The target is an NlpC/P60 domain-containing protein from Arcobacteraceae, possibly a single domain of the full protein.

Target sequence: MISRFIGIPFVSKGRTFRGCDCYGLVKLYYKEVLNIEIPETVITAEQPRRTFANYLNEISKNWTSTVPSKNAVVAMAVNAEHPTLITHFAVMIDDKRFIDTRENMSSYLTSINDEKIKNQIKGFYKWQH

Starting antibody Fv, with heavy chain (HC) and light chain (LC): VH: QVQLVQSGAEVKKPGASVKVSCRASGYTFTEYYIHWVRQAPGQGLEWMGWSDPESGLTNYTQKFQGRVTLTTDTSINTAYMELSRLRPDDTAVYYCARLVTGEIGPLGFDPWGQGTLVTVSS VL: QSVLTQPPSASGSPGQSVTISCTGTSNFDISNLDVSWYQHHPGKAPKLMIYEDSKRPSGVPDRFSGSKSGNTASLTVSGLQAEDEADYYCNSHGEHNKFVFGGGTKLTVL

Backbone model:
């Protein structure tokens, strides 16, 4: 089923298969694969501190820390100007690979061991409810 | 009818370049990536790379980085593949194909162009 | 060499069934990816026969079926007809929207 989630254009605040951002991708995956409606909140590279606060609030309510595994959400710090702030999210398809999307790209498959990506990864979370 | 029509066969010498065109019709050109695949004589299909008509982004397999240039012209709904520093083992039929993703329709490469034979010989 | 391994050939008589396998190599796991199958008659464009492991596009006869178990996908062609003689390729996702084709299987109808 992963073909539906690969090649989606990046659209800031997008929530459809015609265009999504990183949080939109996670929401689409959870809805379509797991039948779970993840709450809407502000997740954006333009507001890194607000995004980090919303991340912290969300993980305290609905998520449990886990190891890399199928369907886990990957939490990442991707902003060189704010290297400690977790502001980016993606979804695992197995214990090694995940689907990601970035500004000026479409969604794509990558590995937790990718040399350019691995240091950005800060945690893995599974839905608790 | 959704269709991809490619330019005609070409004969080139080693060291030259070739530019193959792929004109799309029957769908919104900017909504889908165009992929390029080749088949050398007696061999299987070999994926080369993609271009995104909307953003202009491209990607290639490592084998072709530095030699292949993928471009699009959205004013005439056409994708191009240019392969430089041609070698005799670049002799192949070159295909363009639309990648269908998302919720609508069958997912995968559909349609394909008819193919363009490029022969590289001295 | 491809990370998707197919037998180089397969054969069957008209009316019989043939199954073509597509297995990921030891470091290329397709169990959680999607596999597509393409039919290629020489001199023509390839045609999508199966997508998402087992789904058929409109216009593909139901005698073409696909399945996947673990790291192996299978295409089964039942009720073989002369026009089924072609090359068959499996295809799956690589990283960064790259794609990989299997080496191909020449299906001969005896």
């Amino acid at each position: 089923m992963i073909s539906r989630f690969i090649g989606i254009p990046f659209v800031s605040k997008g929530r459809t298969f015609r265009g999504c951002d990183c949080y939109g991708l996670v929401k689409l995956y959870y809805k379509e694969v797991l039948n779970i409606e993840i709450p809407e909140t502000v997740i954006t590279a333009e507001q890194p501190r607000r995004t980090f606060a919303n991340y912290l609030n969300e993980i305290s309510k609905n998520w449990t820390s886990t190891v890399p595994s199928k369907n886990a959400v990957v939490a990442m710090a991707v902003n060189a100007e704010h290297p400690t702030l977790i502001t980016h999210f993606a979804v695992m398809i197995d214990d090694k690979r995940f689907i990601d999307t970035r500004e000026n790209m479409s969604s794509y498959l990558t590995s937790i061991n990718d040399e350019k990506i691995k240091n950005q990864i800060k945690g893995f979370y599974k839905w608790q409810h | 009818q959704v269709q991809l029509v490619q330019s005609g066969a070409e004969v080139k010498k080693p060291g030259a370049s070739v530019k193959v065109s792929c004109r799309a019709s029957g769908y919104t050109f900017t909504e889908y990536y165009i992929h390029w695949v080749r088949q050398a004589p007696g061999q299987g299909l070999e994926w080369m790379g993609w271009s995104d008509p909307e953003s202009g982004l491209t990607n290639y397999t490592q084998k072709f980085q530095g030699r292949v240039t993928l471009t699009t012209d959205t004013s005439i709904n056409t994708a191009y593949m240019e392969l430089s520093r041609l070698r005799p083992d670049d002799t192949a039929v070159y295909y363009c194909a639309r990648l269908v993703t998302g919720e609508i329709g069958p997912l995968g490469f559909d349609p394909w162009g008819q193919g363009t034979l490029v022969t590289v010989s001295s | 060499q491809s990370v998707l391994t197919q037998p180089p050939s397969a054969s069957g008589s008209p009316g019989q069934s043939v199954t073509i396998s597509c297995t990921g190599t030891s470091n290329f796991d397709i169990s959680n990816l999607d596999v597509s199958w393409y039919q290629h008659h020489p001199g023509k464009a390839p045609k999508l026969m199966i997508y998402e492991d087992s789904k058929r596009p409109s216009g593909v006869p139901d005698r073409f079926s696909g399945s996947k178990s673990g790291n192996t996908a299978s295409l089964t062609v039942s009720g073989l007809q002369a026009e089924d003689e072609a090359d068959y390729y499996c295809n799956s996702h690589g990283e960064h929207n790259k794609f990989v084709f299997g080496g191909g299987t020449k299906l001969t109808v005896l």

The site combines a helix near the N-terminus (I2, S3, R4), strand residues R97 and Y108 to S111, and loop residues including M1, I6, G7, F17, D94, S106 and D114. Antibody residues always carry HC or LC, unprefixed residues belong to the target, and numbering is sequential along each chain.

All structures and outcomes here are a model's predictions, unverified by experiment. Each variant is built on and compared with the template, the best design so far.

## Variant 1: LC 29 and 95

What happens when LC D29F is combined with LC E95D?

Prediction: Binding is greatly reduced. In the template, LC D29 hydrogen-bonds to R97 through backbone and lies near the like-charged D94, while LC E95 rests against T110 near another acid, D114. The variant has no reliable pose, so neither substitution can be singled out.

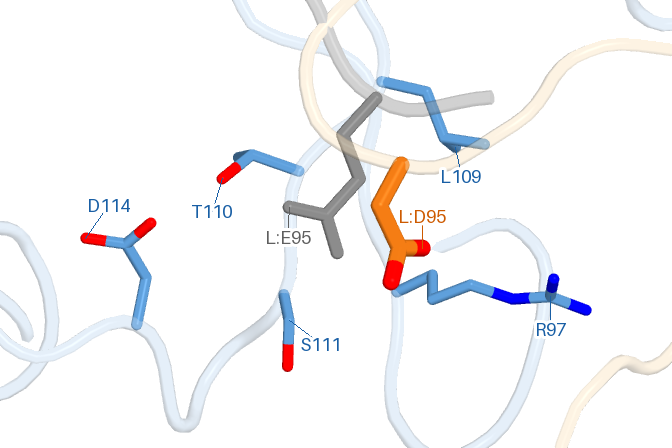
LC E95D overlaid on the template's pose near R97, L109, T110, S111 and D114, with the old side chain gray, the new one orange and target residues blue. Dashes in these pictures mark polar contacts in a single prediction; the text follows the consensus of the predictions, so the two can differ.

## Variant 2: HC 52 and 108

How does the antibody respond to HC D52N with HC G108I?

Prediction: Predicted affinity falls sharply, and the model cannot place the antibody with confidence. Neither original residue contacts the target steadily, so contacts offer no explanation. Replacing a glycine may disturb the shape of CDR-H3.

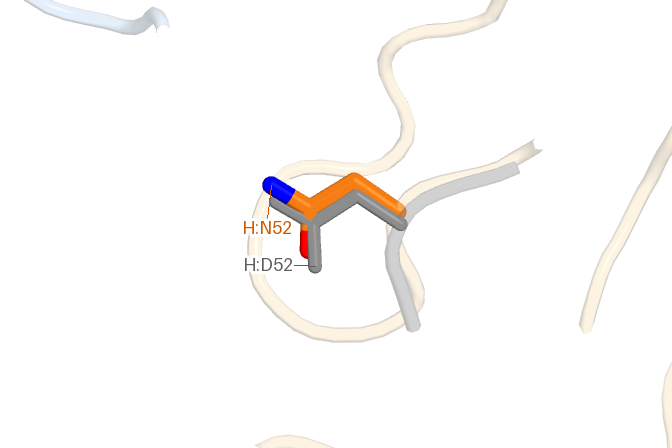
HC D52N overlaid on the template's pose, with no target residue near enough to draw.

## Variant 3: HC 57 and LC 33

What follows from two leucine-to-isoleucine substitutions, HC L57I and LC L33I?

Prediction: The pair is predicted to impair binding severely. HC L57 only grazes N104 and M105, whereas LC L33 packs against I2 and R97. Isoleucine branches closer to the backbone and may fit differently, but no dependable pose emerges to show this.

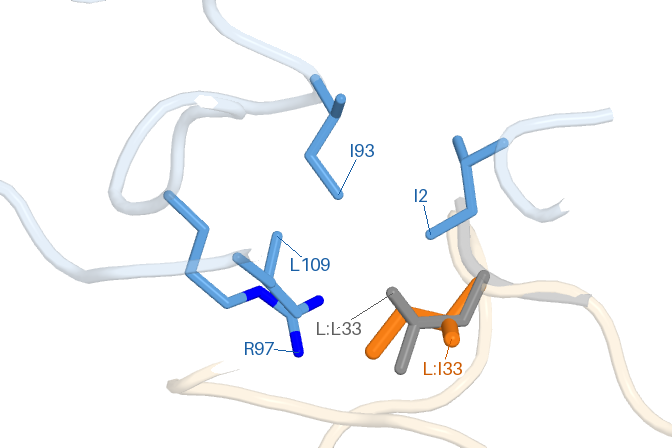
LC L33I overlaid on the template's pose near I2, I93, R97 and L109.

## Variant 4: LC 96 and 97

What do LC H96T and LC N97D do in CDR-L3?

Prediction: Predicted binding is much reduced, leaving the pose uncertain. Both original residues lie against Y108; LC H96 also pairs backbones with L109, and LC N97 hydrogen-bonds to S106. Losing a ring and adding a charge could each upset this arrangement.

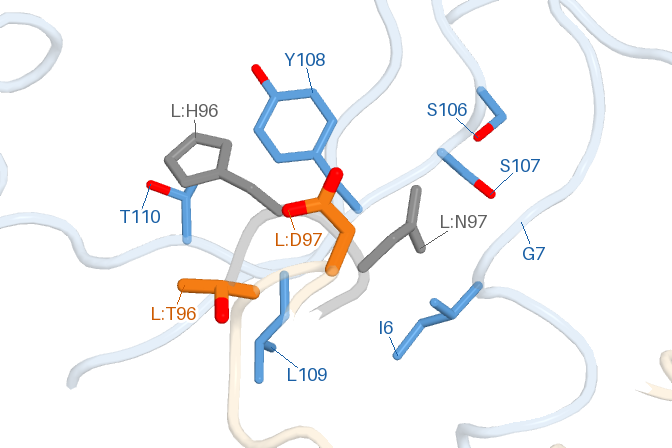
LC H96T and LC N97D overlaid on the template's pose near I6, G7 and S106 to T110.

## Variant 5: HC 108 and LC 94

What if two glycines gain side chains, through HC G108V and LC G94I?

Prediction: Affinity is expected to fall steeply, and no convincing pose forms. HC G108 has no steady contact and LC G94 just brushes L109. Branched side chains may restrict the shapes these loops can adopt.

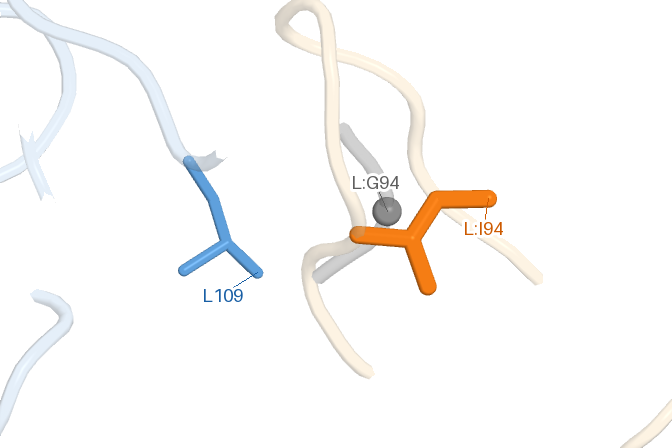
LC G94I overlaid on the template's pose beside L109.

## Variant 6: LC 29

What is the effect of LC D29E alone?

Prediction: Predicted affinity falls a long way, and the pose becomes unreliable. Glutamate keeps the charge and could in principle keep the backbone bond to R97. Since phenylalanine here also accompanied a large loss, aspartate's compact shape may matter to CDR-L1.

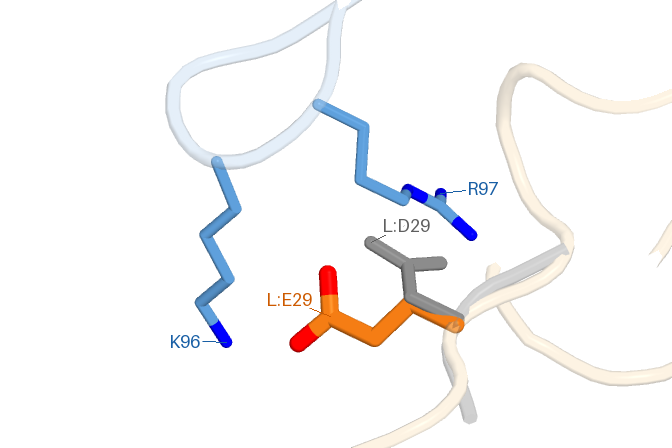
LC D29E beside K96 and R97.

## Variant 7: LC 93 and 95

How do LC H93I and LC E95L change binding?

Prediction: Binding is greatly improved. LC I93 keeps the histidine's packing on I6 but gives up its contacts with I2 and S3, including a hydrogen bond. LC L95 removes the negative charge near D114 and extends packing from T110 to R97, L109 and S111. LC N97 also gains a hydrogen bond to the L109 backbone.

Less repulsion and broader nonpolar contact are plausible reasons, though the credit cannot be divided. Both substitutions enter the template.

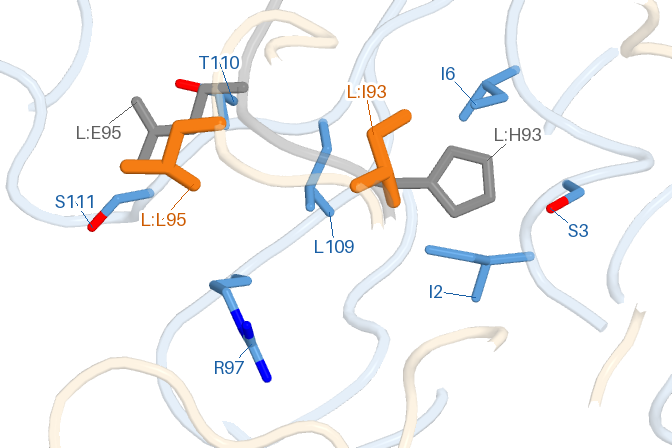
LC H93I and LC E95L among I2, S3, I6, R97 and L109 to S111.

## Variant 8: HC 107

What does HC L107W do in CDR-H3?

Prediction: Predicted affinity rises. The template's leucine packs only on S3, while tryptophan reaches R4 too, probably because its broad ring suits the long arginine side chain. HC G102 trades backbone bonds with S3 and I6 for one with R4, and HC E103 now meets F17. HC W107 is carried forward.

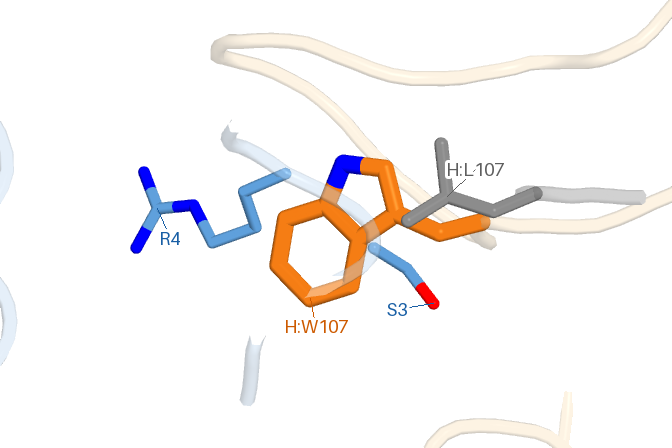
HC L107W beside S3 and R4.

## Variant 9: HC 101

How does HC T101N fare?

Prediction: It is predicted to impair binding. Threonine packs on S3 and I6 and hydrogen-bonds to the I6 backbone, whereas asparagine here only skims I6 and G7. The bond from HC G102 to R4 also disappears, suggesting a looser loop. The template keeps threonine.

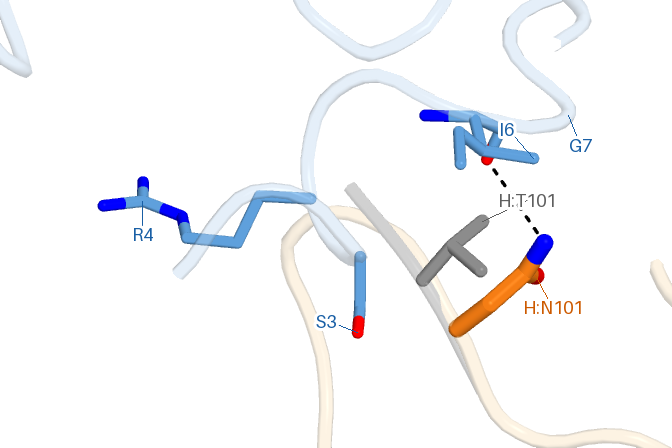
HC T101N near S3, R4, I6 and G7.

## Variant 10: HC 101 and LC 94

What happens when HC T101N comes with LC G94R?

Prediction: Predicted binding is improved. HC N101 gives up the threonine's packing but now hydrogen-bonds to the backbones of both I6 and G7. LC E52 gains a salt bridge with R4, although the like-charged LC K55 also draws near it.

Comparison with variant 9 shows that LC G94R makes the difference when HC N101 is present. Its own contacts do not say why, since arginine, like glycine, hardly touches L109. The template takes both substitutions.

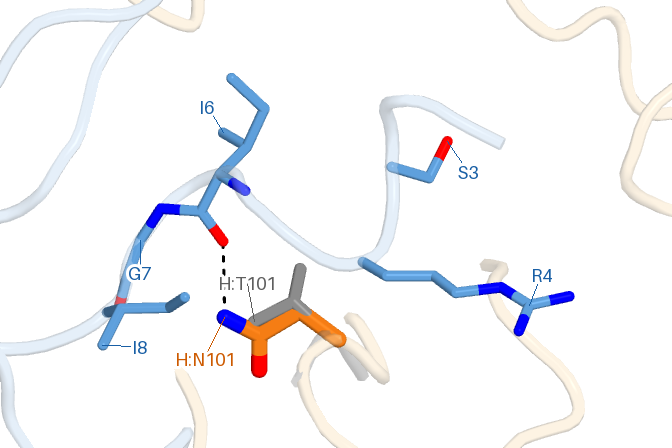
HC T101N near S3, R4, I6, G7 and I8.

## Variant 11: HC 103

What comes of HC E103V?

Prediction: Predicted affinity falls. Valine packs on F17 just as glutamate does, but the hydrogen bonds from HC N101 to I6 and HC G102 to R4 are lost. The branched residue may shift the loop's backbone, so glutamate stays.

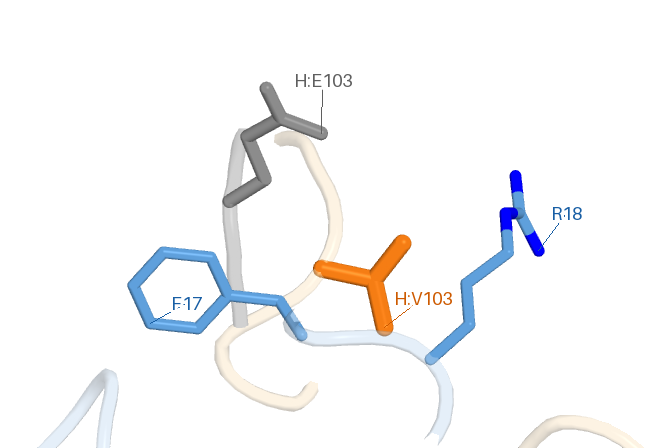
HC E103V beside F17 and R18.

## Variant 12: HC 107 and LC 94

What is the result of HC W107A together with LC R94A?

Prediction: Binding is strongly reduced. HC A107 loses the packing on R4, while LC A94 remains in marginal contact with L109. The bonds from HC N101 to I6 and HC G102 to R4 vanish too. Both substitutions remove residues from earlier gains, and either may contribute.

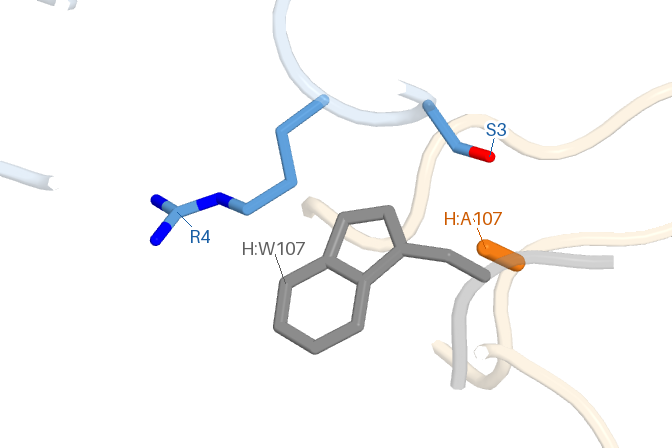
HC W107A near S3 and R4.

## Variant 13: HC 107

How does HC W107D behave beside the positively charged R4?

Prediction: The substitution is predicted to impair binding. Aspartate packs on S3 instead of R4 and forms no salt bridge. R4 also loses its bonds with HC G102 and LC E52. This position appears to need a broad surface more than an opposite charge.

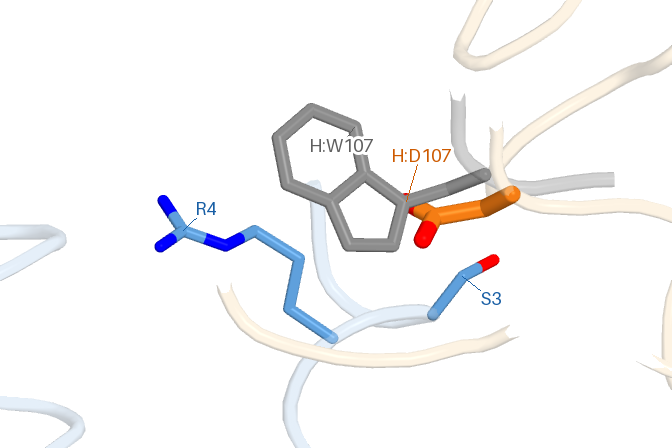
HC W107D near S3 and R4.

## Variant 14: HC 101 and LC 52

What do HC N101Y and LC E52L do together?

Prediction: Predicted affinity falls sharply. HC Y101 rests on G7 without the asparagine's two hydrogen bonds. LC L52 loses the salt bridge with R4 and only grazes M1 and S3. Both changes remove polar bonds, a likely cause, but their shares are unknown.

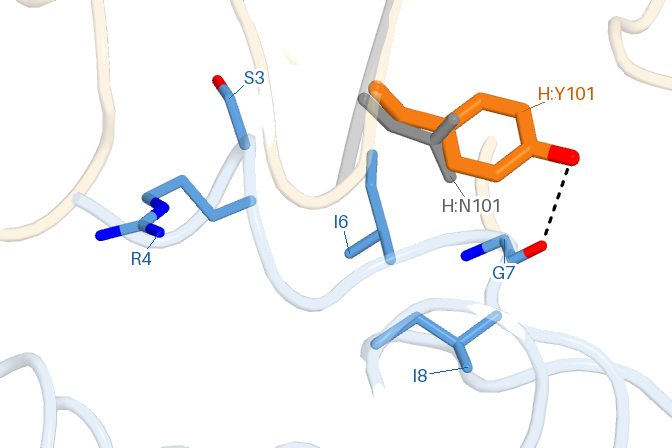
HC N101Y near S3, R4, I6, G7 and I8.

## The resulting design

The best design is variant 10, carrying HC T101N, HC L107W, LC H93I, LC G94R and LC E95L. Its interface is confidently modelled, and its predicted binding is far better than at the start.

Final sequence: VH: QVQLVQSGAEVKKPGASVKVSCRASGYTFTEYYIHWVRQAPGQGLEWMGWSDPESGLTNYTQKFQGRVTLTTDTSINTAYMELSRLRPDDTAVYYCARLVNGEIGPWGFDPWGQGTLVTVSS VL: QSVLTQPPSASGSPGQSVTISCTGTSNFDISNLDVSWYQHHPGKAPKLMIYEDSKRPSGVPDRFSGSKSGNTASLTVSGLQAEDEADYYCNSIRLHNKFVFGGGTKLTVL

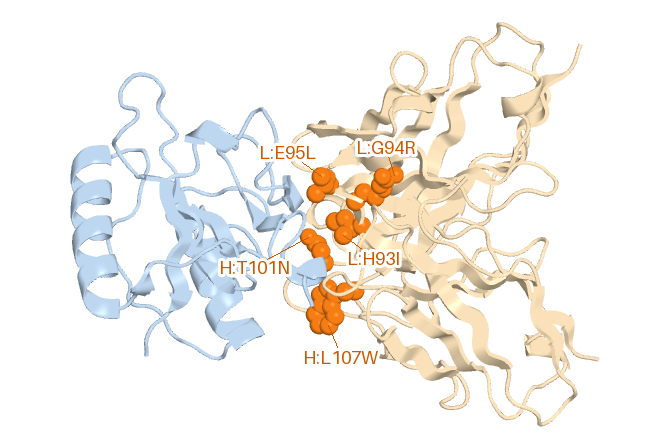
The final complex, with the target pale blue, the antibody pale orange and the side chains that differ from the start as orange spheres.

## What the target favors

At the target's N-terminal end, the predictions favor a large aromatic at HC 107 against R4, an acid at LC 52 to pair with it, and asparagine at HC 101, when accompanied by LC R94, to bond with the I6 and G7 backbones. LC D34 hydrogen-bonds to M1, I2 and S3 in both the starting and final designs.

In CDR-L3, they favor nonpolar side chains at LC 93, against I6, and LC 95, against R97, L109 and T110. LC H96 and LC N97 hold Y108 and the neighbouring backbone.

The predictions argue against lengthening LC D29, putting valine at HC 103 or aspartate at HC 107. With less certainty, since these come from paired changes, they disfavor an acid at LC 95 near D114 and branched replacements for HC G108.